Client: A lone tyrosine stands at one end of a site on the ALP1-like protein from Centruroides sculpturatus.

The target sequence is: TVKEFNELRGCNSFPGVLGCIDGTHIPFTASKNEKVAHFNRKNFTSVILQAVCDAKLKFIDVFAGWPGSSNDARVFQRSPLYLKIKHNPEMISENYHLLGDSAYPLSKKLLTPYRDNGHLNNIKKYYNKTLSSTRIVIEQAFGQLFGRFRRLKHLHMFRRDLIPEVIITGCVLHNLCILYNDIPPDACAINGNLQNSSQNFGEEYQDGISKREEIANKLYANHNG

The starting minibinder is: MNREELREHLDRLERMYDSPEVRELIRWARRQVEKGENPEQYKRIEYYTRVLERLVEKLAANQ

Predicted structure:
């Protein structure tokens, strides 16, 4: 996985990437039989698909079914992926990490962009550019998923307990198609951005800041060398 | 499996559980069956149907 990300950009690639994480909304129609009004917000029902993909657009982790009112950070913090990383930090060695957008909590295992206040120096700008360019893969993976299985962009399914099973099956079929180089139809645009929400996490956040600075400096030095 | 065997397998899965989402996944798989031209493609499609079979069995067990 890291080798494949290095191949995307050569010597200018973001180092140590195991995958890119993002979340997307999957709207659904509430059941007409009994489970009416389990809205997380009025006039809006959806579930979140959080996924991690590799450089070949294959989903290497998926978590589906959380309420659509949740932001990326909250979904991540409640996911089995987060719990595994928290309780088994050695599963991701110190030189490796996931990449997320600014909605995710910064840590040494999950790197995010610098907040753009209009005054970022060239080192931080280049870091953000490289991170954004690398993270295109998760947008492309969602695009292929929804282009191949259009129903996943708007479920008419009333059984909320069954929705995660359908979503995960779509992801597994997508992965098999990637394995076989089965080219999808034209990719569909991804619906809507999730709400951005950043939260500090004490020691994990401070360790994340230190690692991000180190990588930003290395990326810039390689770029100018 | 050959094309006809794959068709029959997908027919059985569709009878086991009915919902618009499952029908769309099965229709997608049927399109792959009809596009198939050689044994290697049919082997690939067989894996798709095994994935769908697991889904359908899970859903049917929860009815």
């Amino acid at each position: 996985t890291v080798k494949e990300f290095n191949e995307l950009r050569g010597c200018n690639s973001f180092p140590g990437v195991l995958g890119c994480i993002d979340g997307t909304h999957i709207p659904f129609t509430a059941s007409k039989n009994e489970k009416v009004a389990h809205f997380n917000r009025k006039n809006f029902t959806s579930v979140i698909l959080q996924a991690v993909c590799d450089a070949k657009l294959k989903f290497i982790d998926v978590f589906a079914g959380w309420p659509g009112s949740s932001n990326d950070a909250r979904v991540f913090q409640r996911s089995p992926l987060y719990l595994k990383i928290k309780h088994n930090p050695e599963m991701i060695s110190e030189n490796y990490h996931l990449l997320g957008d600014s909605a995710y909590p910064l840590s040494k295992k999950l790197l995010t962009p610098y907040r753009d206040n209009g005054h970022l120096n060239n080192i931080k700008k280049y870091y953000n550019k490289t991170l954004s360019s690398t993270r295109i893969v998760i947008e492309q993976a969602f695009g292929q998923l929804f282009g191949r299985f259009r129903r996943l962009k708007h479920l008419h399914m009333f059984r909320r307990d069954l929705i995660p099973e359908v979503i995960i099956t779509g992801c597994v079929l997508h992965n098999l198609c990637i394995l076989y180089n089965d080219i999808p139809p034209d990719a569909c645009a991804i619906n809507g951005n999730l709400q951005n929400s950043s939260q500090n996490f004490g020691e994990e956040y401070q360790d994340g800041i230190s690692k991000r600075e180190e990588i930003a400096n290395k990326l810039y030095a390689n770029h100018n060398g | 499996m050959n094309r006809e065997e794959l068709r029959e397998h997908l027919d059985r899965l569709e009878r086991m559980y009915d919902s618009p989402e499952v029908r769309e996944l099965i229709r997608w798989a049927r399109r792959q069956v009809e596009k198939g031209e050689n044994p290697e493609q049919y082997k690939r499609i067989e894996y798709y149907t095994r994935v769908l079979e697991r889904l359908v069995e899970k859903l049917a067990a929860n009815q």

How do they meet?

Consultant: That tyrosine is Y180; residues numbered above 63 are the target's, the rest the binder's. Binder helix 2 lies along R148 to M157, while helix 3 follows the target helix from L162 to Y180. Nothing is measured: structures and outcomes alike come from a prediction model.

Client: What about E24D/Y48F? E24, in helix 2, hydrogen-bonds to the R151 backbone. Y48, in helix 3, touches L173, L176, C177 and Y180 and hydrogen-bonds to D182.

Consultant: It is a predicted loss, so the start remains the incumbent. D24 still bonds to the backbone, but F48 gives up C177 and, lacking a hydroxyl, D182. Either substitution could be responsible.

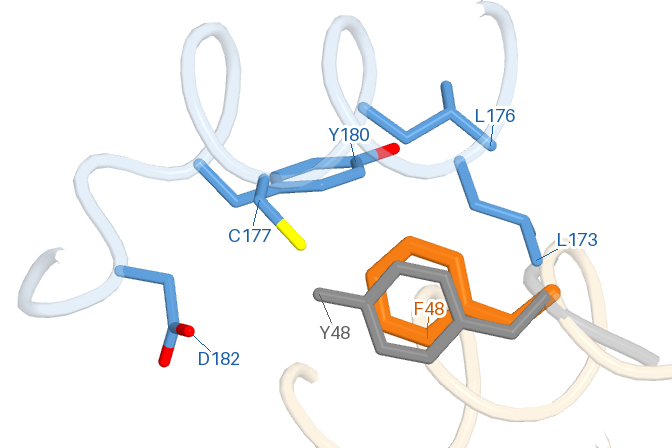
Y48F beside L173, Y180 and D182, with the old side chain gray, the new orange and target residues blue. Here and below, any dashes link polar atoms that lie close in one sampled model; the text goes by what most predictions agree on, which may be fewer bonds.

Client: And L25M/Y48F? L25, in helix 2, touches F149.

Consultant: Predicted affinity rises sharply, making this the incumbent. M25 reaches T169 and L173 as well as F149, while F48 rests against L176 and Y180. P20 and L52 also gain contacts. Since Y48F appears in both variants, flexible methionine filling a hydrophobic space is the likelier cause, though it is never tested alone.

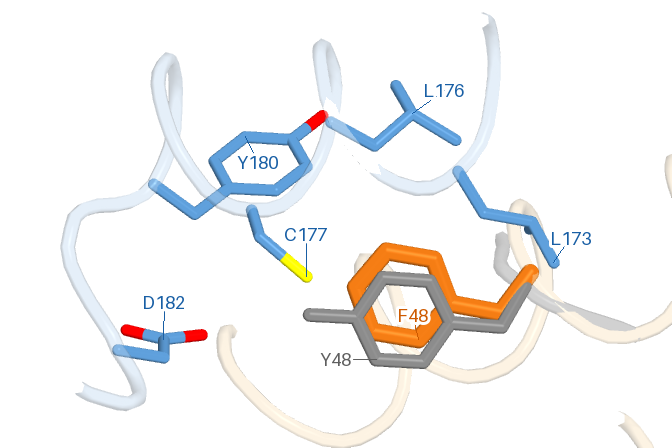
Y48F near L176, Y180 and D182.

Client: E24N/L52R? E24 now lies against F149 and bonds to the R150 and R151 backbone; L52, in helix 3, touches L173.

Consultant: The calculation strongly disfavors it and finds no reliable binding mode. Asparagine is shorter and uncharged, and arginine may put a charge against hydrophobic L173.

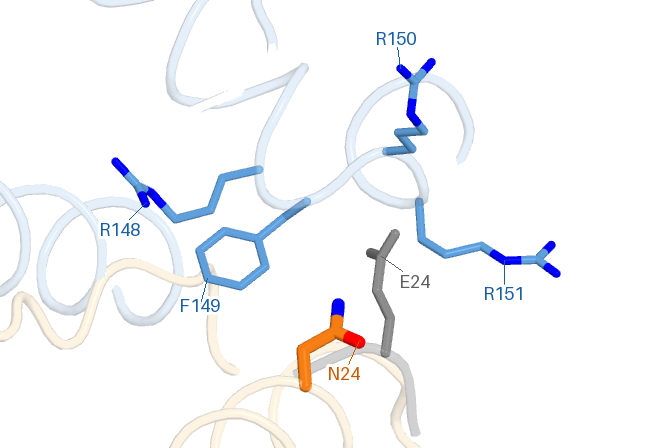
E24N near R150 and R151, overlaid on the incumbent's pose.

Client: P20K/E24D? Both original residues touch R151.

Consultant: That brings a large predicted loss. K20 sits close to positively charged R151, probably repelling it, and the shorter D24 loses F149 and R150.

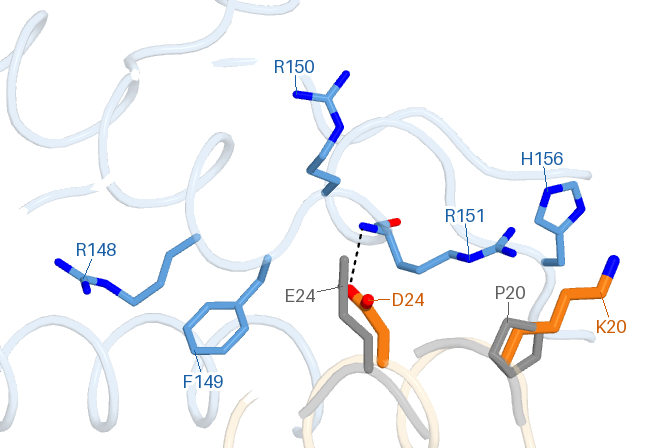
P20K and E24D around R150 and R151.

Client: F48T/L59I? F48 meets L176 and Y180, and L59 meets L162.

Consultant: Predicted affinity falls steeply. I59 keeps L162, but T48 only grazes L173 and L176, suggesting threonine is too small to cover this patch.

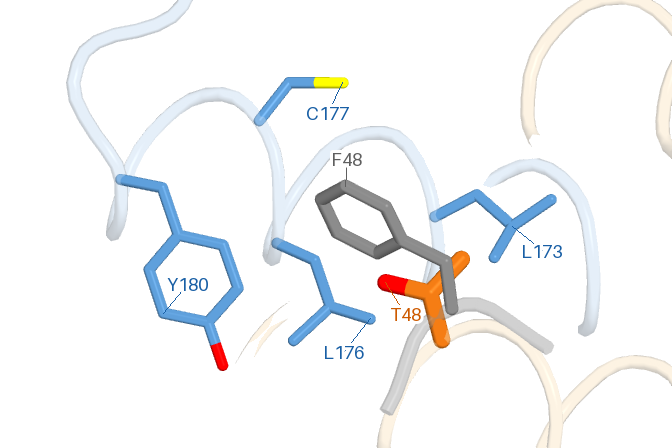
F48T facing L173, L176 and Y180.

Client: What of E24A/L52A, at the contacts with the R150–R151 backbone and L173?

Consultant: The predicted loss is large, with no dependable placement. Alanine can neither make glutamate's side-chain hydrogen bonds nor match leucine's bulk, and either might matter.

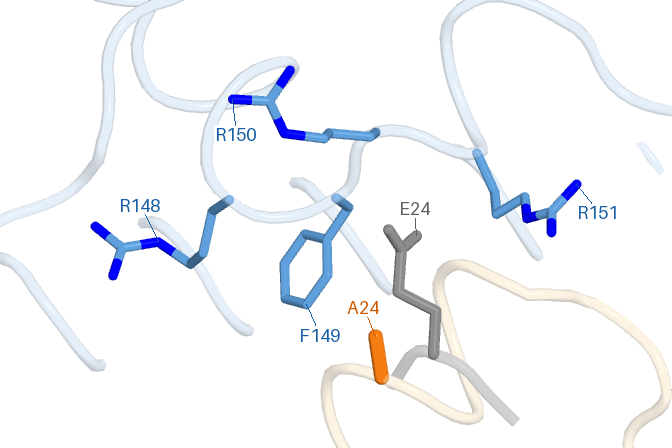
E24A near R150 and R151, overlaid on the incumbent's pose.

Client: Q32K/Y47E? Q32, in helix 2, has no consistent contact; Y47, in helix 3, just brushes Y180.

Consultant: The calculation favors it, and it becomes the incumbent, retaining L25M/Y48F. K32 forms a salt bridge with D182, while E47 lies against L176 and Y180 and hydrogen-bonds to the latter. Both plausibly help by pairing with polar groups at the hydrophobic patch's edge.

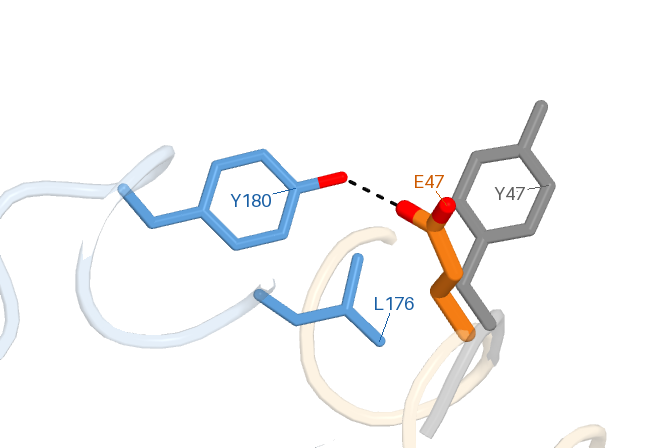
Y47E beside L176 and Y180.

Client: E21H/L55F? E21, in helix 2, touches R151, L155 and V166 and bonds to the H156 backbone. L55, in helix 3, touches E165, V166 and T169.

Consultant: Predicted affinity drops a long way. H21 bonds to the R151 backbone instead, and F55 keeps leucine's partners. Elsewhere, binder W28 loses F149 and L173, so the rings may shift how the helices sit.

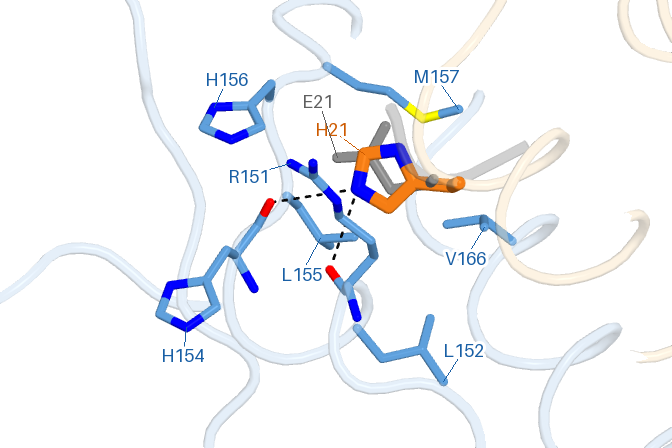
E21H among R151, L155, H156 and V166.

Client: M25Q/V51I? M25 spans F149, T169 and L173; V51, in helix 3, touches V172 and L173.

Consultant: It is heavily disfavored by the calculation, and the binder's position becomes uncertain. Glutamine would bring a polar amide into a hydrophobic space, and isoleucine could crowd its neighbors.

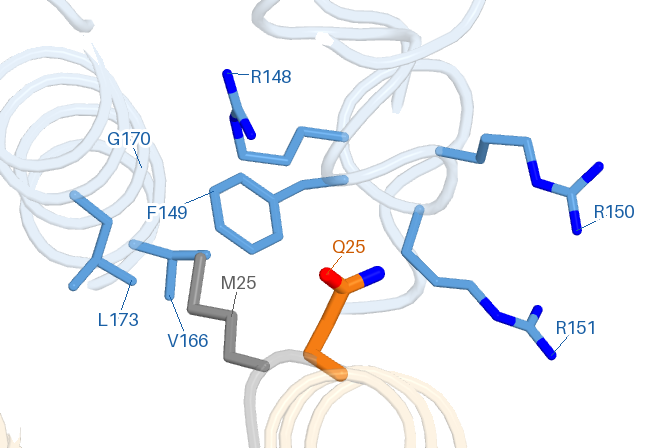
M25Q near F149 and L173, overlaid on the incumbent's pose.

Client: W28R/F48M? W28 touches R148, F149, L173 and C177; F48 currently covers L173, L176, C177 and Y180.

Consultant: A large predicted loss follows, without a credible complex. Arginine probably suits this largely nonpolar surface poorly, especially beside R148, though both rings disappear together.

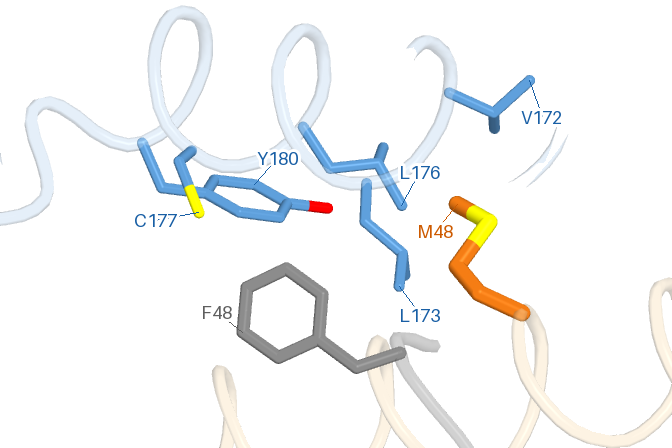
F48M near L176 and Y180, overlaid on the incumbent's pose.

Client: E24R/L52R, again at the R150–R151 backbone and L173?

Consultant: Predicted affinity falls sharply, and no convincing arrangement emerges. R24 would face other arginines and cannot accept hydrogen bonds as glutamate does; R52 would again bring charge to L173.

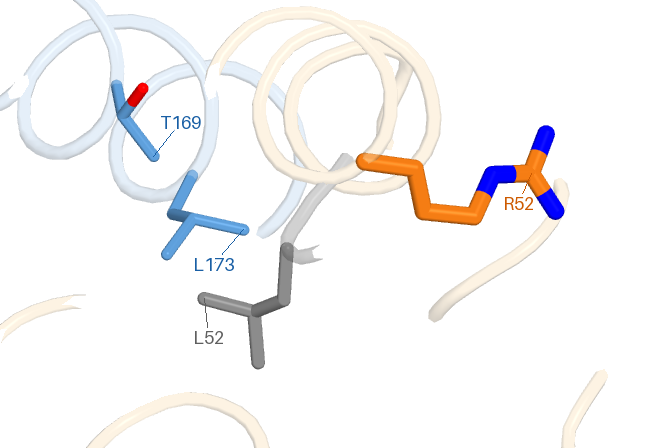
L52R near T169 and L173, overlaid on the incumbent's pose.

Client: And E24R/E47Q, which keeps L52 but alters the hydrogen bond partner of Y180?

Consultant: This too is a large predicted loss with no trustworthy placement. Glutamine can still hydrogen-bond, so the charge reversal at 24 is the stronger suspect.

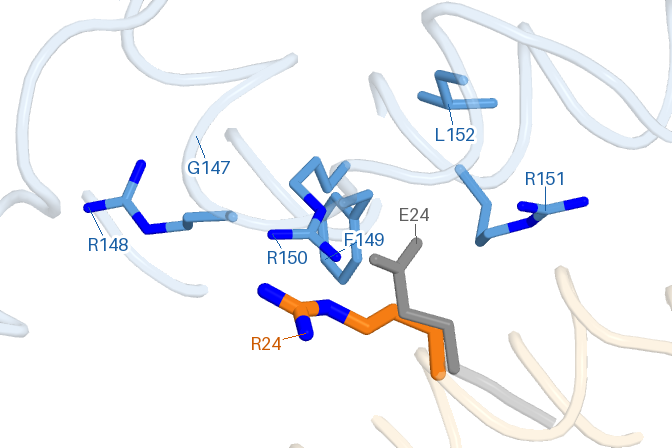
E24R near R148, R150 and R151.

Client: E47V/L55Y? The originals meet L176 and Y180, and E165, V166 and T169, respectively.

Consultant: The calculation strongly disfavors the pair, leaving the binding mode unresolved. Valine cannot hydrogen-bond to Y180, and tyrosine may be too bulky at 55.

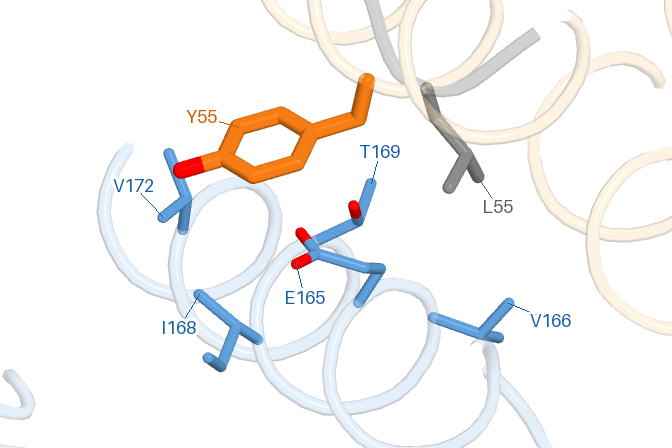
L55Y near E165, V166 and T169, overlaid on the incumbent's pose.

Client: E24D/V51L? That changes the contacts at F149 to R151, and at V172 and L173.

Consultant: Predicted affinity falls markedly. D24 has no lasting contact, L51 trades L173 for T169, and W28 moves from R148 and F149 toward Y180 and D182. Helix 2 appears to slip off its anchor.

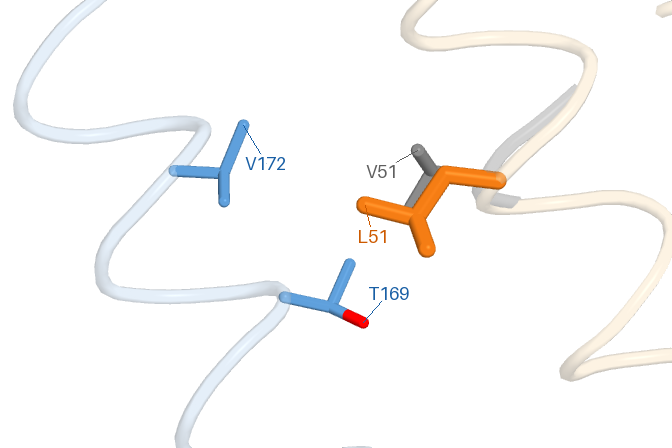
V51L beside T169 and V172, with the incumbent overlaid on the new pose.

Client: W28F/F48M, at the two rings that share L173 and C177?

Consultant: Predicted affinity is essentially unchanged, and the incumbent stays. F28 keeps R148, F149 and C177, while M48 keeps L173, L176 and C177. Sizable hydrophobic side chains apparently suffice. Because W28R/F48M differs only at 28, its predicted loss points to the arginine.

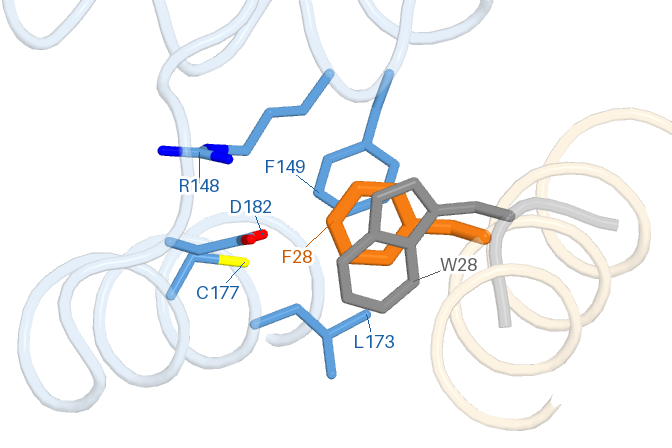
W28F near R148, F149 and C177.

Client: E21K/R44W? E21 bonds to the H156 backbone, and R44, in helix 3, touches Y180.

Consultant: The result is a large predicted loss, with the binder docked differently. K21 now meets L176 and L179, while W44 sits among F149, L152 and V166. Lysine may be repelled by R151, or tryptophan may draw the binder toward another hydrophobic spot.

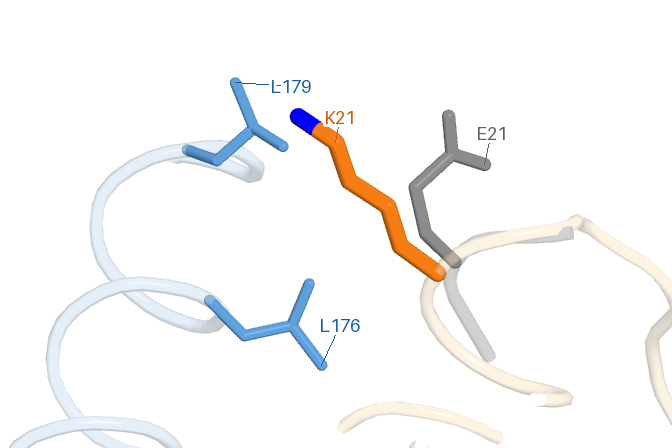
E21K near L176 and L179, with the incumbent overlaid on the new pose.

Client: P20A/L55H? P20 touches R151, and L55 lies across E165, V166 and T169.

Consultant: It is strongly disfavored by the calculation, with no settled placement. A polar ring may fit poorly at 55, and losing proline could alter the start of helix 2, but no contacts are available to decide.

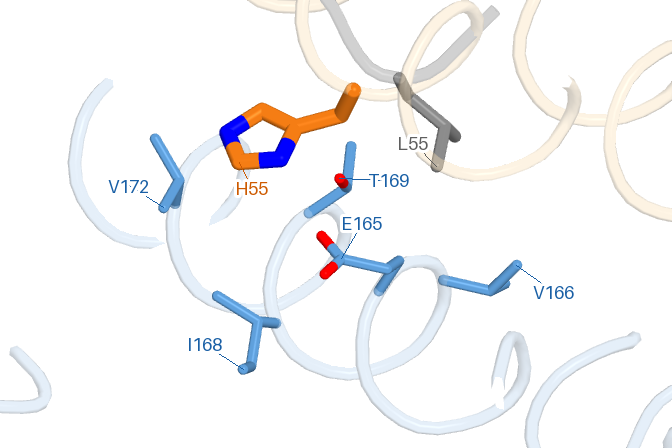
L55H near E165, V166 and T169, overlaid on the incumbent's pose.

Client: Which design comes out best?

Consultant: L25M/Q32K/Y47E/Y48F, a large predicted gain over the start, with a confidently modelled interface.

Its sequence is: MNREELREHLDRLERMYDSPEVREMIRWARRKVEKGENPEQYKRIEEFTRVLERLVEKLAANQ

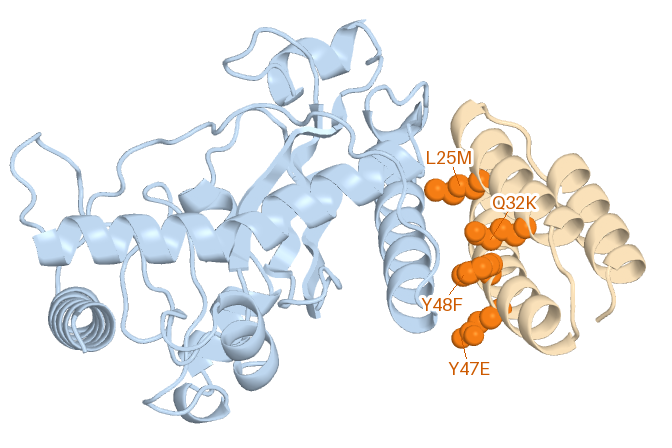
The final complex, with the target pale blue, the binder pale orange and substituted side chains as orange spheres.

Client: So what does this target want?

Consultant: The predictions favor a hydrophobic center over F149, L173 and L176: methionine at 25, an aromatic at 28, phenylalanine or perhaps methionine at 48, valine at 51, and leucine at 52 and 55. Around it, they favor glutamates at 21 and 24 to bond with the target backbone, K32 opposite D182 and E47 beside Y180. K58 and L59 hold the far end at E165 and L162.

They disfavor positive charge near R150 and R151, shorter side chains at 24, polar or charged groups in the center, and extra bulk at 51 or 55. Since substitutions come in pairs, most of these individual preferences remain inferences.